# Mutational analysis of a minibinder against flavodoxin

The target was flavodoxin from Eubacteriales.

Target sequence: MRTLIVYSTKYGTTEKCARILSEKLGGNTTLHNLKVSGTPDTNEFDTIIIGGSIYVGQMIKEVTDFCSNNTETLKNKKLGLFICCMRDKELAEQQLSTLYPKELLDKAMVKDYFGGEFIFSKMSFVDKLIAKVVAKAKEDVSTISEEKISSFANKIKAFA

Starting binder sequence: MDELEKFIEKALNIKDPKELRRLAKEFFKENLGEDLSDDDAVEFLEKIFKLYKASNGKWFIYAF

Structure prediction before any mutation:
């Protein structure tokens, strides 16, 4: 099984989750950061996993663009989708269900959310203000769930 | 209704960009004691309206 994890990250959380996921998948797993490199060649891979952070209520732009520009190719792959977000349960599921194209959501074999972080020292001034007034955040927080990442990895391997 | 919701309801009825920026600056001065520049107010307004649209007018707090 040759697996590609395609992600983008603004403050590092989605990259952290992608690395943990890669470790749990093992084997022939390749990471591709859309912020550092252009569009990857997906032909070499049987399984594609796409992950992005939710930034200001929207999927990070590089992930959105990758999905929209490559929809037909991605529909023909074994597909996993994840998000990093601070919401939990019903609200996180709503973000997950609305922030990827419907065609990919319908095709994906595994979809989940892995949690997120507010690390104020890394955030821009306006983003800190938004976190304070919108999310009522008062201090740094991490809700990353290795349990959800492990469960996701196991489901991906089961479909292989 | 919390203070952010009150701000958004006022802001949706304002067409003048100068008045919108003034309202945003006032909001942060009153609620956080912060003095926003014009550029910061523009960035905040753009982001907060994106959040409002993404929530279909129901405020779900979306994390970064």
């Amino acid at each position: 099984m040759r697996t590609l994890i395609v992600y983008s990250t603004k403050y590092g959380t989605t990259e952290k989750c992608a690395r943990i996921l890669s470790e749990k998948l093992g084997g022939n797993t390749t990471l591709h950061n859309l912020k550092v490199s252009g569009t990857p060649d997906t032909n070499e891979f049987d399984t594609i996993i796409i992950g992005g952070s939710i930034y200001v209520g929207q999927m990070i732009k590089e992930v959105t663009d990758f999905c929209s520009n490559n929809t037909e190719t991605l529909k023909n792959k074994k597909l996993g989708l994840f998000i990093c977000c601070m919401r939990d349960k019903e609200l996180a599921e709503q973000q997950l269900s609305t922030l990827y194209p419907k065609e990919l959501l319908d095709k994906a074999m595994v979809k989940d959310y892995f949690g997120g972080e507010f690390i104020f020292s890394k955030m821009s001034f306006v983003d800190k203000l938004i976190a304070k007034v919108v999310a009522k955040a008062k201090e740094d927080v991490s809700t990353i769930s290795e349990e959800k990442i492990s469960s996701f990895a196991n489901k991906i391997k089961a479909f292989a | 209704m919390d203070e952010l919701e009150k701000f958004i309801e006022k802001a949706l009825n304002i067409k003048d960009p100068k008045e919108l920026r003034r309202l945003a600056k006032e909001f942060f001065k009153e609620n956080l004691g912060e003095d926003l520049s014009d550029d910061d107010a523009v960035e905040f307004l753009e982001k907060i309206f994106k959040l409002y649209k993404a929530s279909n007018g129901k405020w779900f707090i979306y994390a970064f």

All structures and binding outcomes described here were predicted computationally, not measured.

## Helix 3 and the adjoining loops

Trial 1 introduced L36W and E43H into the binder and scored far below the reference, meaning the best design so far, here the starting one. Loop residue L36 had rested against target L129, while E43 in helix 3 lay on target V126, near the like charge of D127. The variant could not be placed reliably on the target. Tryptophan may have been too bulky for the leucine's site, but the two mutations were not tested separately.

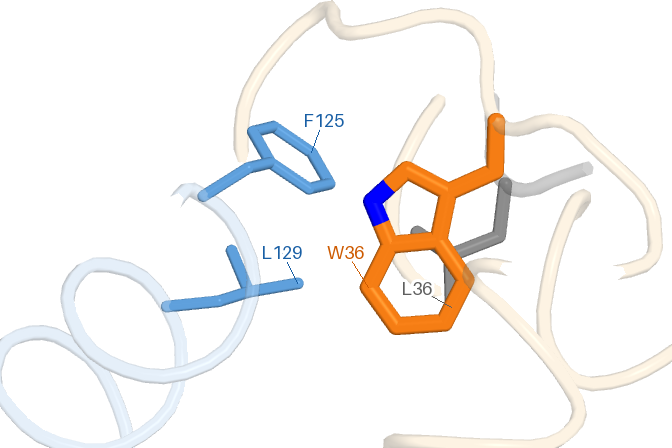
L36W beside target F125 and L129, with the old side chain gray, the new one orange and target residues blue. Each close-up shows one of several predicted models, with close polar atoms joined by dashes; the text follows the consensus of the predictions, so the two can differ.

Trial 2 combined K50M with F60H, and computed binding was essentially unchanged. K50 in helix 3 had leaned on target Q58, whereas methionine only grazed V56 and Q58. In the C-terminal loop, histidine kept no stable contact in place of the one between F60 and target L91. Both original contacts therefore appeared dispensable, and the reference was retained.

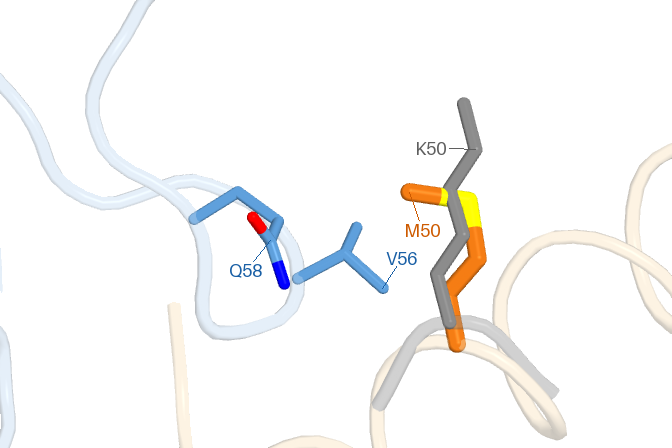
K50M with target V56 and Q58.

In trial 3, L51R and I61S were predicted to destabilize the complex severely. L51 in helix 3 had sat against target V56 and V134. Loop residue I61 had contacted target A135 and made a backbone hydrogen bond to R87. No dependable binding mode remained. Both mutations replaced a hydrocarbon side chain with a polar one, and a charge between two valines was plausibly costly.

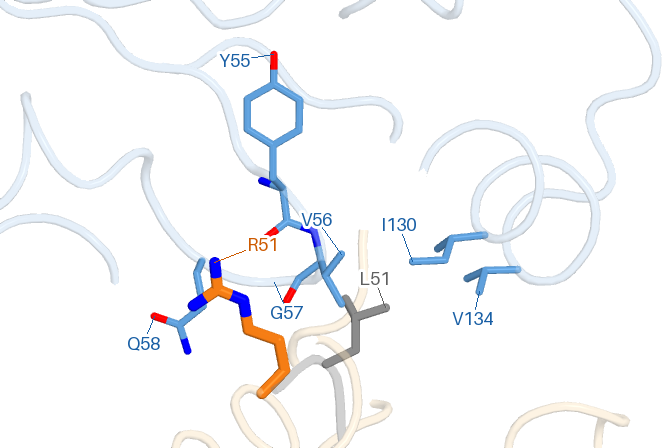
L51R with target residues including V56, I130 and V134.

## The face against the target helix from F125 to A135

Trial 4 made F28Y, L32A, F60M and Y62W, and computed binding fell sharply. In helix 2, F28 had covered target L129 and V133, and L32 had also met V133. In the C-terminal loop, F60 had contacted target L91, while Y62 only brushed G57, R87 and Q95. The variant's placement was uncertain. Adding a hydroxyl and shortening a leucine may have spoiled the nonpolar cover over target V133, although the loop mutations could also have contributed.

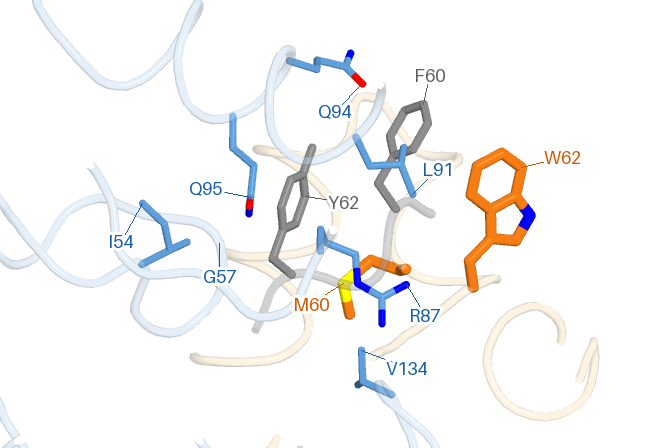
Y62W and F60M near target R87, L91 and Q95, with the variant laid onto the earlier design's pose.

Trial 5, comprising D2N, F44M, K50P and L51F, scored well below the reference. Near the N terminus, D2 had formed a salt bridge with target K136. Along helix 3, F44 had contacted target I130, K50 had met Q58, and L51 had met V56 and V134. No reliable complex emerged. Asparagine removed the charge needed for the salt bridge, and proline probably disturbed the helix, but neither effect was isolated.

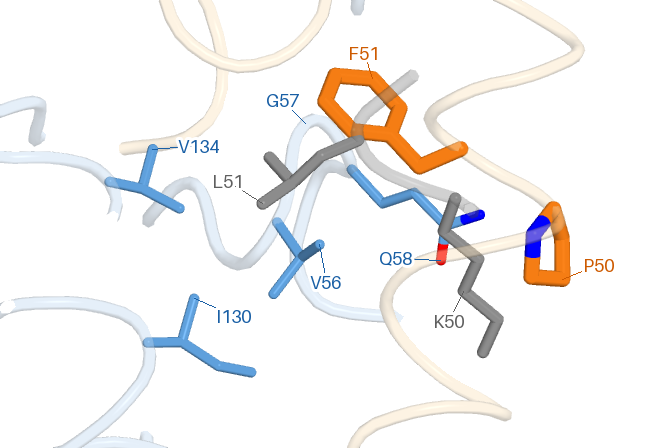
L51F and K50P with target residues including V56, Q58 and V134.

With E34M, F44Y, A63V and F64M in trial 6, the complex was predicted to be much less stable. Loop residue E34 had lain across target F125 and L129, F44 against I130, and A63 against C85 and M86. The terminal F64 had been nestled among target Y55, F118, M123, D127, I130 and A131. The variant had no well-defined position. Losing the ring from that aromatic-rich pocket was one likely cause among several.

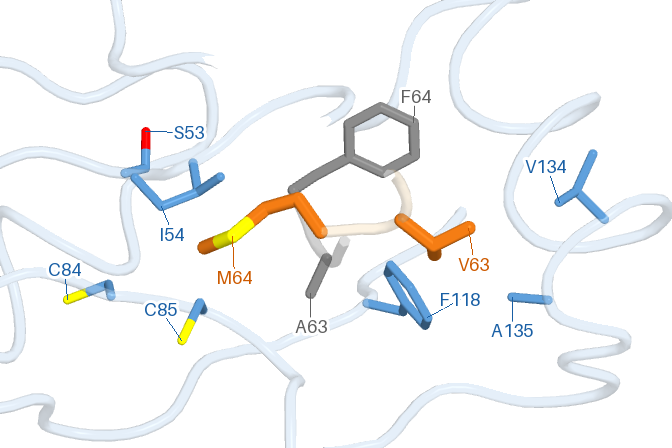
F64M and A63V with target residues including I54, C85 and F118.

Trial 7 carried L4F, D40L, E43Y and K50A, and computed binding dropped steeply. L4 in helix 1 had touched target V133 and V134. In helix 3, D40 had met target F125 and V126, E43 had met V126, and K50 had met Q58. The prediction did not settle on a bound arrangement. Although these target neighbours were mostly nonpolar, a more hydrophobic binder surface did not help, and the former contacts did not reveal why.

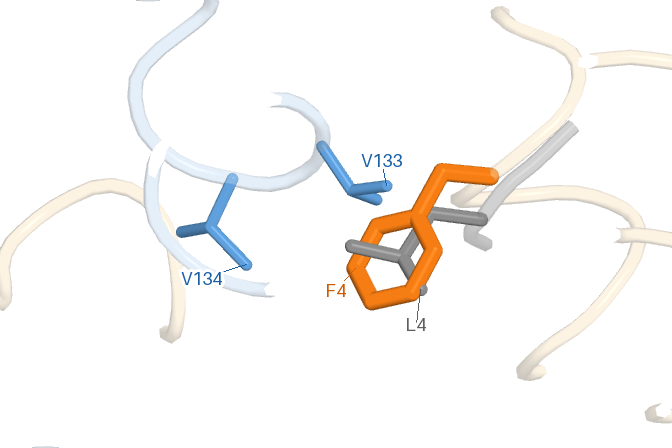
L4F with target V133 and V134.

In trial 8, K47V and I48N, both in helix 3, scored far below the reference. K47 had formed a salt bridge with target D127 and a hydrogen bond to Y55, while lying against Y55, V56 and I130, near the like charge of K10. I48 had only skimmed target V134. The variant could not be positioned with confidence. Valine could supply neither polar interaction, and asparagine may have weakened the binder's own hydrophobic packing.

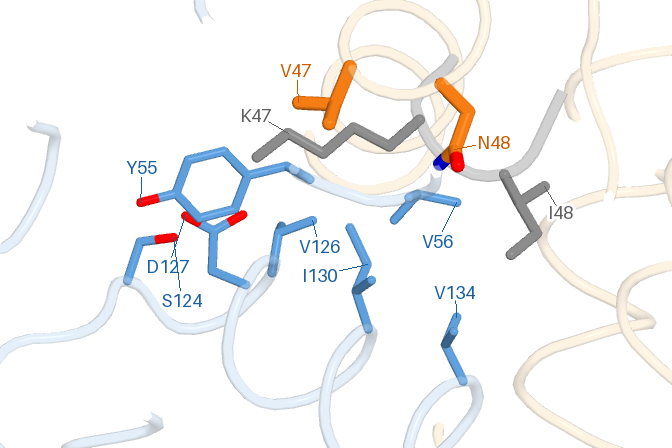
K47V and I48N with target residues including Y55, D127 and V134.

Trial 9 paired F44Y with K47L and was predicted to destabilize the complex greatly, again leaving no trustworthy binding mode. Tyrosine added a hydroxyl to the ring that had contacted target I130. Leucine, like valine, lacked the amine with which K47 had engaged target Y55 and D127. Both trials suggested a need for that amine, but F44Y had also been part of the large decline in trial 6. None of the mutations so far was carried forward.

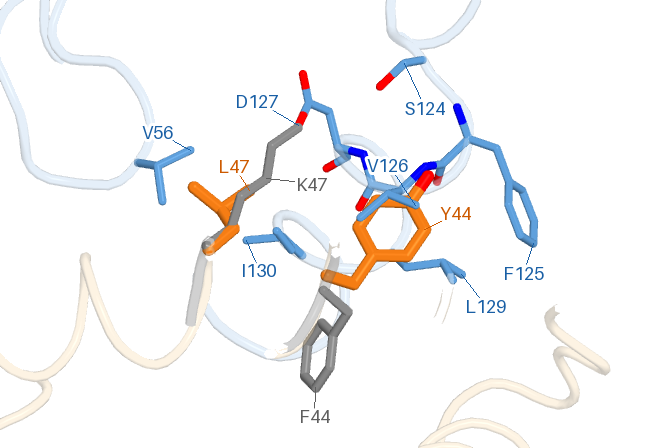
K47L and F44Y near target D127, L129 and I130, with the variant laid onto the earlier design's pose.

## The C-terminal loop and neighbouring helices

Trial 10 introduced F27Y, F60E, I61P and Y62N, and computed binding went up. In helix 2, Y27 preserved the contact of F27 with target V133. E60 gave up the contact with target L91, and P61 lost the backbone hydrogen bond to R87, only grazing V134 and A135. N62, like the tyrosine before it, touched the target lightly, and F64 lost its contact with target A131. These contacts did not explain the gain, though proline may have stiffened the loop usefully. The variant became the reference.

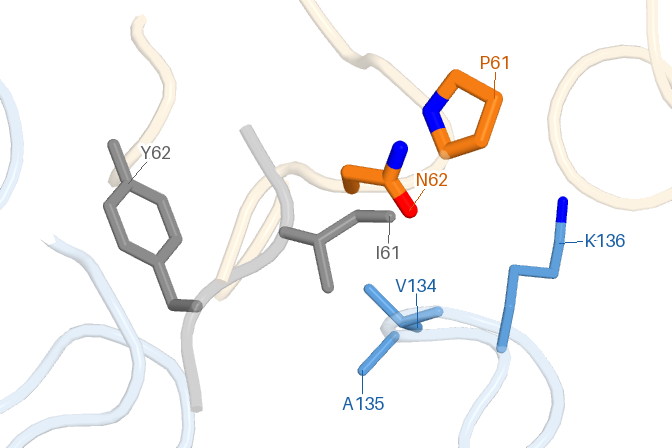
Y62N and I61P near target V134, A135 and K136, with the old binder laid onto the new pose.

Trial 11, with E43D and N62Y, scored about level with the reference. The shorter D43 still met target V126 but no longer lay close to the like charge of D127. Tyrosine at position 62 reached target F118, whereas asparagine had only brushed R87, V134 and A135. Neither apparent advantage produced a net gain, so the reference stood.

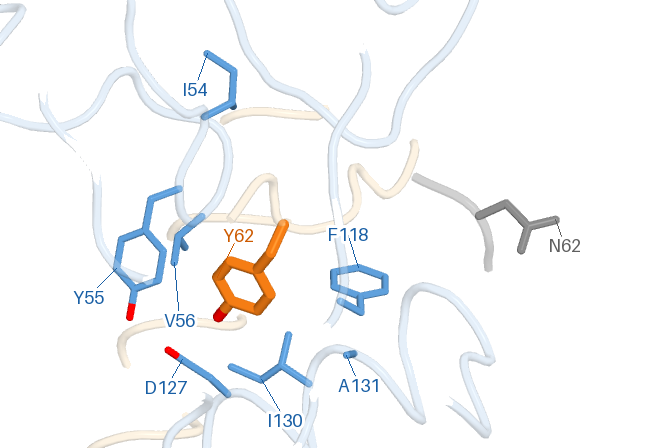
N62Y near target Y55, F118 and I130, with the old binder laid onto the new pose.

In trial 12, D40E and E43L were predicted to destabilize the complex. E40 kept the contacts with target F125 and V126, and L43 stayed on V126 while removing the charge near D127. Elsewhere, binder K47 gained contact with target V126, and binder A54 lost contact with target G57. This may have reflected a small shift of helix 3, but the contacts gave no clear cause. Both mutations were discarded.

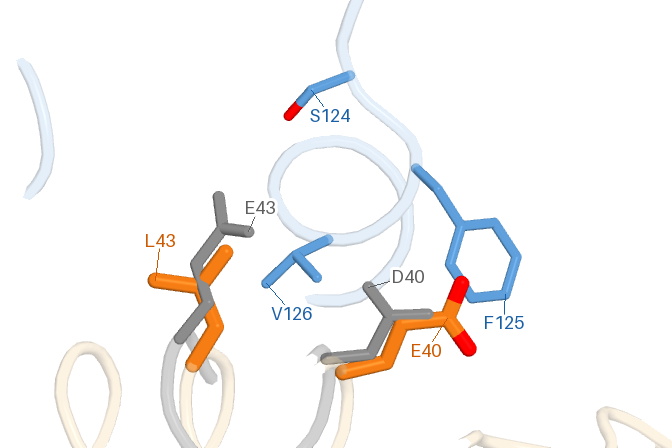
D40E and E43L with target S124, F125 and V126.

Trial 13 made W59P and N62D in the C-terminal loop and scored above the reference. W59 had rested on target V134, which proline only skimmed. D62 exchanged the light contacts of asparagine for packing against target I54 and a hydrogen bond to the G57 backbone. Binder A63 also regained contact with target C85 and M86. A second proline and a short hydrogen-bonding side chain may together have seated the loop better. Both were carried forward.

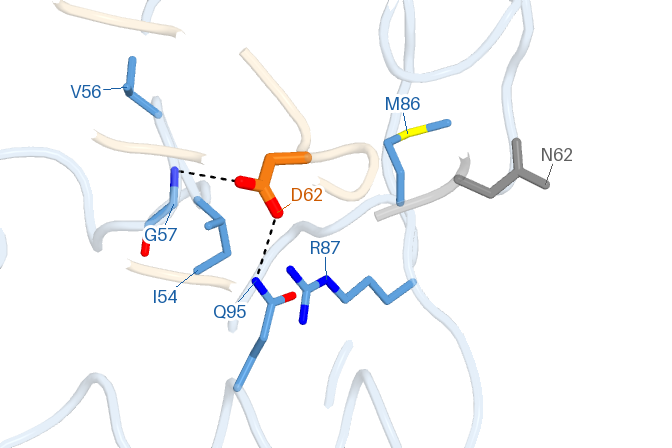
N62D near target I54, G57 and R87, with the old binder laid onto the new pose.

## Helix 2 and the contacts around target Y55

Trial 14 combined Y27L, A54M, E60D and F64Y, and computed binding went down markedly. Y27 had contacted target V133, and A54 in helix 3 had lain against G57. E60 had by then acquired a salt bridge with target R87, and F64 sat among Y11, Y55, F118, M123 and D127. None of the replacements held a stable contact. Binder K47 also lost its hydrogen bond to target Y55, and D62 lost its hold on I54 and G57. So broad a disruption could not be assigned to one mutation, and the reference was kept.

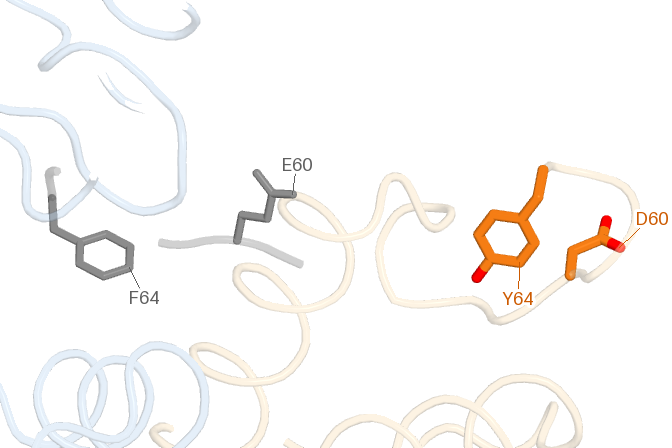
F64Y and E60D, with the old binder laid onto the new pose and no target residue close enough to be drawn.

In trial 15, F28I and D62N were predicted to stabilize the complex. I28 retained target L129 but released V133, while binder L32 gained contacts with L129, K132 and V133. N62 moved from target I54 and G57 to lie against Y55 and hydrogen-bond to the V56 backbone. Binder L36 left target L129, and E43 was no longer near D127. The smaller residue at 28 may have let helix 2 settle closer, although the return to asparagine could also have helped in the altered loop. This variant became the reference.

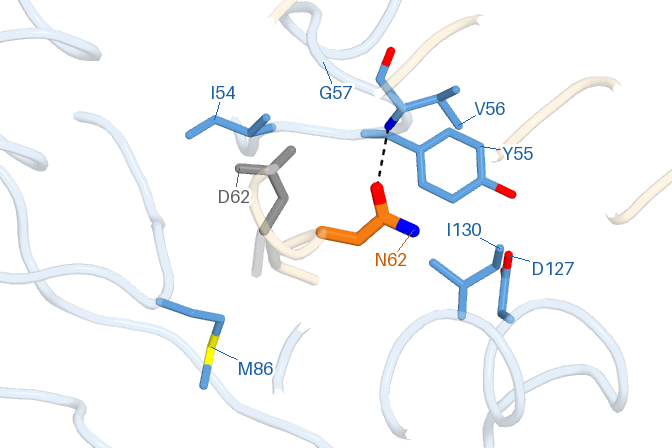
D62N with target residues including I54, Y55, V56 and G57.

Trial 16 introduced K50W and P59L and scored far below the reference, which was retained. K50 had contacted target V56, and tryptophan spread over V56, G57 and Q58. Leucine lost the contact that P59 now made with target V134. Binder N62 gained a backbone hydrogen bond to target R87, but the K47–Y55, A54–G57 and E60–R87 interactions (binder residue first) disappeared. Binder E43 and K47 also approached the like charges of target D127 and K10. A bulky ring, a looser loop or both may have displaced the binder.

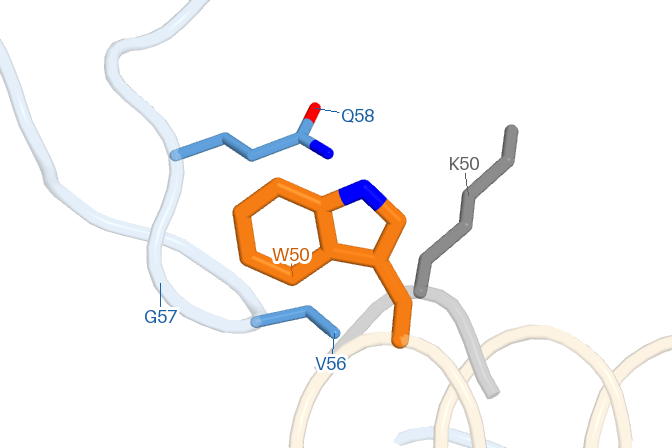
K50W with target V56, G57 and Q58.

With N13R and A63G in trial 17, computed binding went down. Position 13 in helix 1 had no stable target contact with either residue. A63 had lain against target C85 and M86 and made backbone hydrogen bonds with S53 and I54, whereas glycine only grazed M86, R87, V134 and A135. Binder P59 and P61 lost contact with target V134 and M86, respectively. The E60 salt bridge broke, and the same like-charge pairs reappeared. A more flexible loop lacking the alanine methyl group was the likelier cause, and neither mutation was kept.

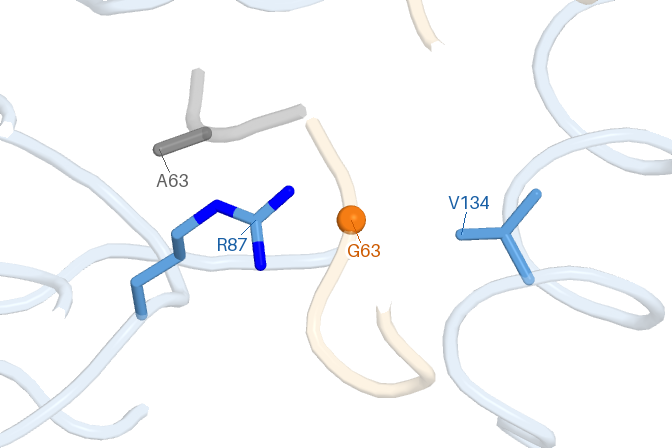
A63G near target R87 and V134, with the old binder laid onto the new pose.

## The whole interface

The best design came from trial 15 and differed from the start by F27Y, F28I, W59P, F60E, I61P and Y62N. It scored far above the starting design, and its interface was predicted with confidence.

Final binder sequence: MDELEKFIEKALNIKDPKELRRLAKEYIKENLGEDLSDDDAVEFLEKIFKLYKASNGKPEPNAF

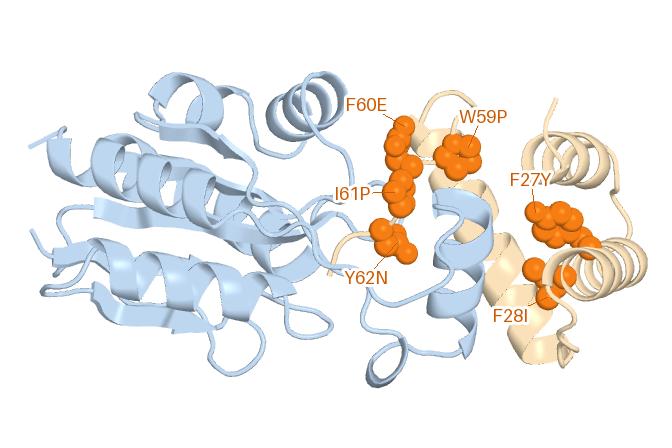
The final complex, with the target pale blue, the binder pale orange and side chains that differ from the start as orange spheres.

The predictions favored nonpolar cover for the target helix bearing L129, I130, V133 and V134, supplied by binder L4, Y27, I28, L32 and F44. Binder E34, L36, D40 and E43 covered target F125 and V126. In helix 3, the preferred designs kept a lysine at 47 to engage target Y55 and D127, a leucine at 51 against V56 and a small residue at 54 against G57. Binder D2 supplied an acid for target K136.

In the C-terminal loop, the predictions favored prolines at 59 and 61, a glutamate at 60 to pair with target R87, and a short polar residue at 62 to bond with the target backbone. Binder A63 fitted against target C85 and M86, with backbone hydrogen bonds to S53 and I54. F64 placed its ring among target Y11, Y55, F118 and M123, while its backbone bonded to T9, T13 and T14.

The predictions argued against replacing binder K47, A63 or F64, introducing a charge at 51, putting proline in helix 3, or adding bulky or hydrophobic residues at 36, 40 and 43. Because every trial changed several residues, these preferences remained inferences from combinations.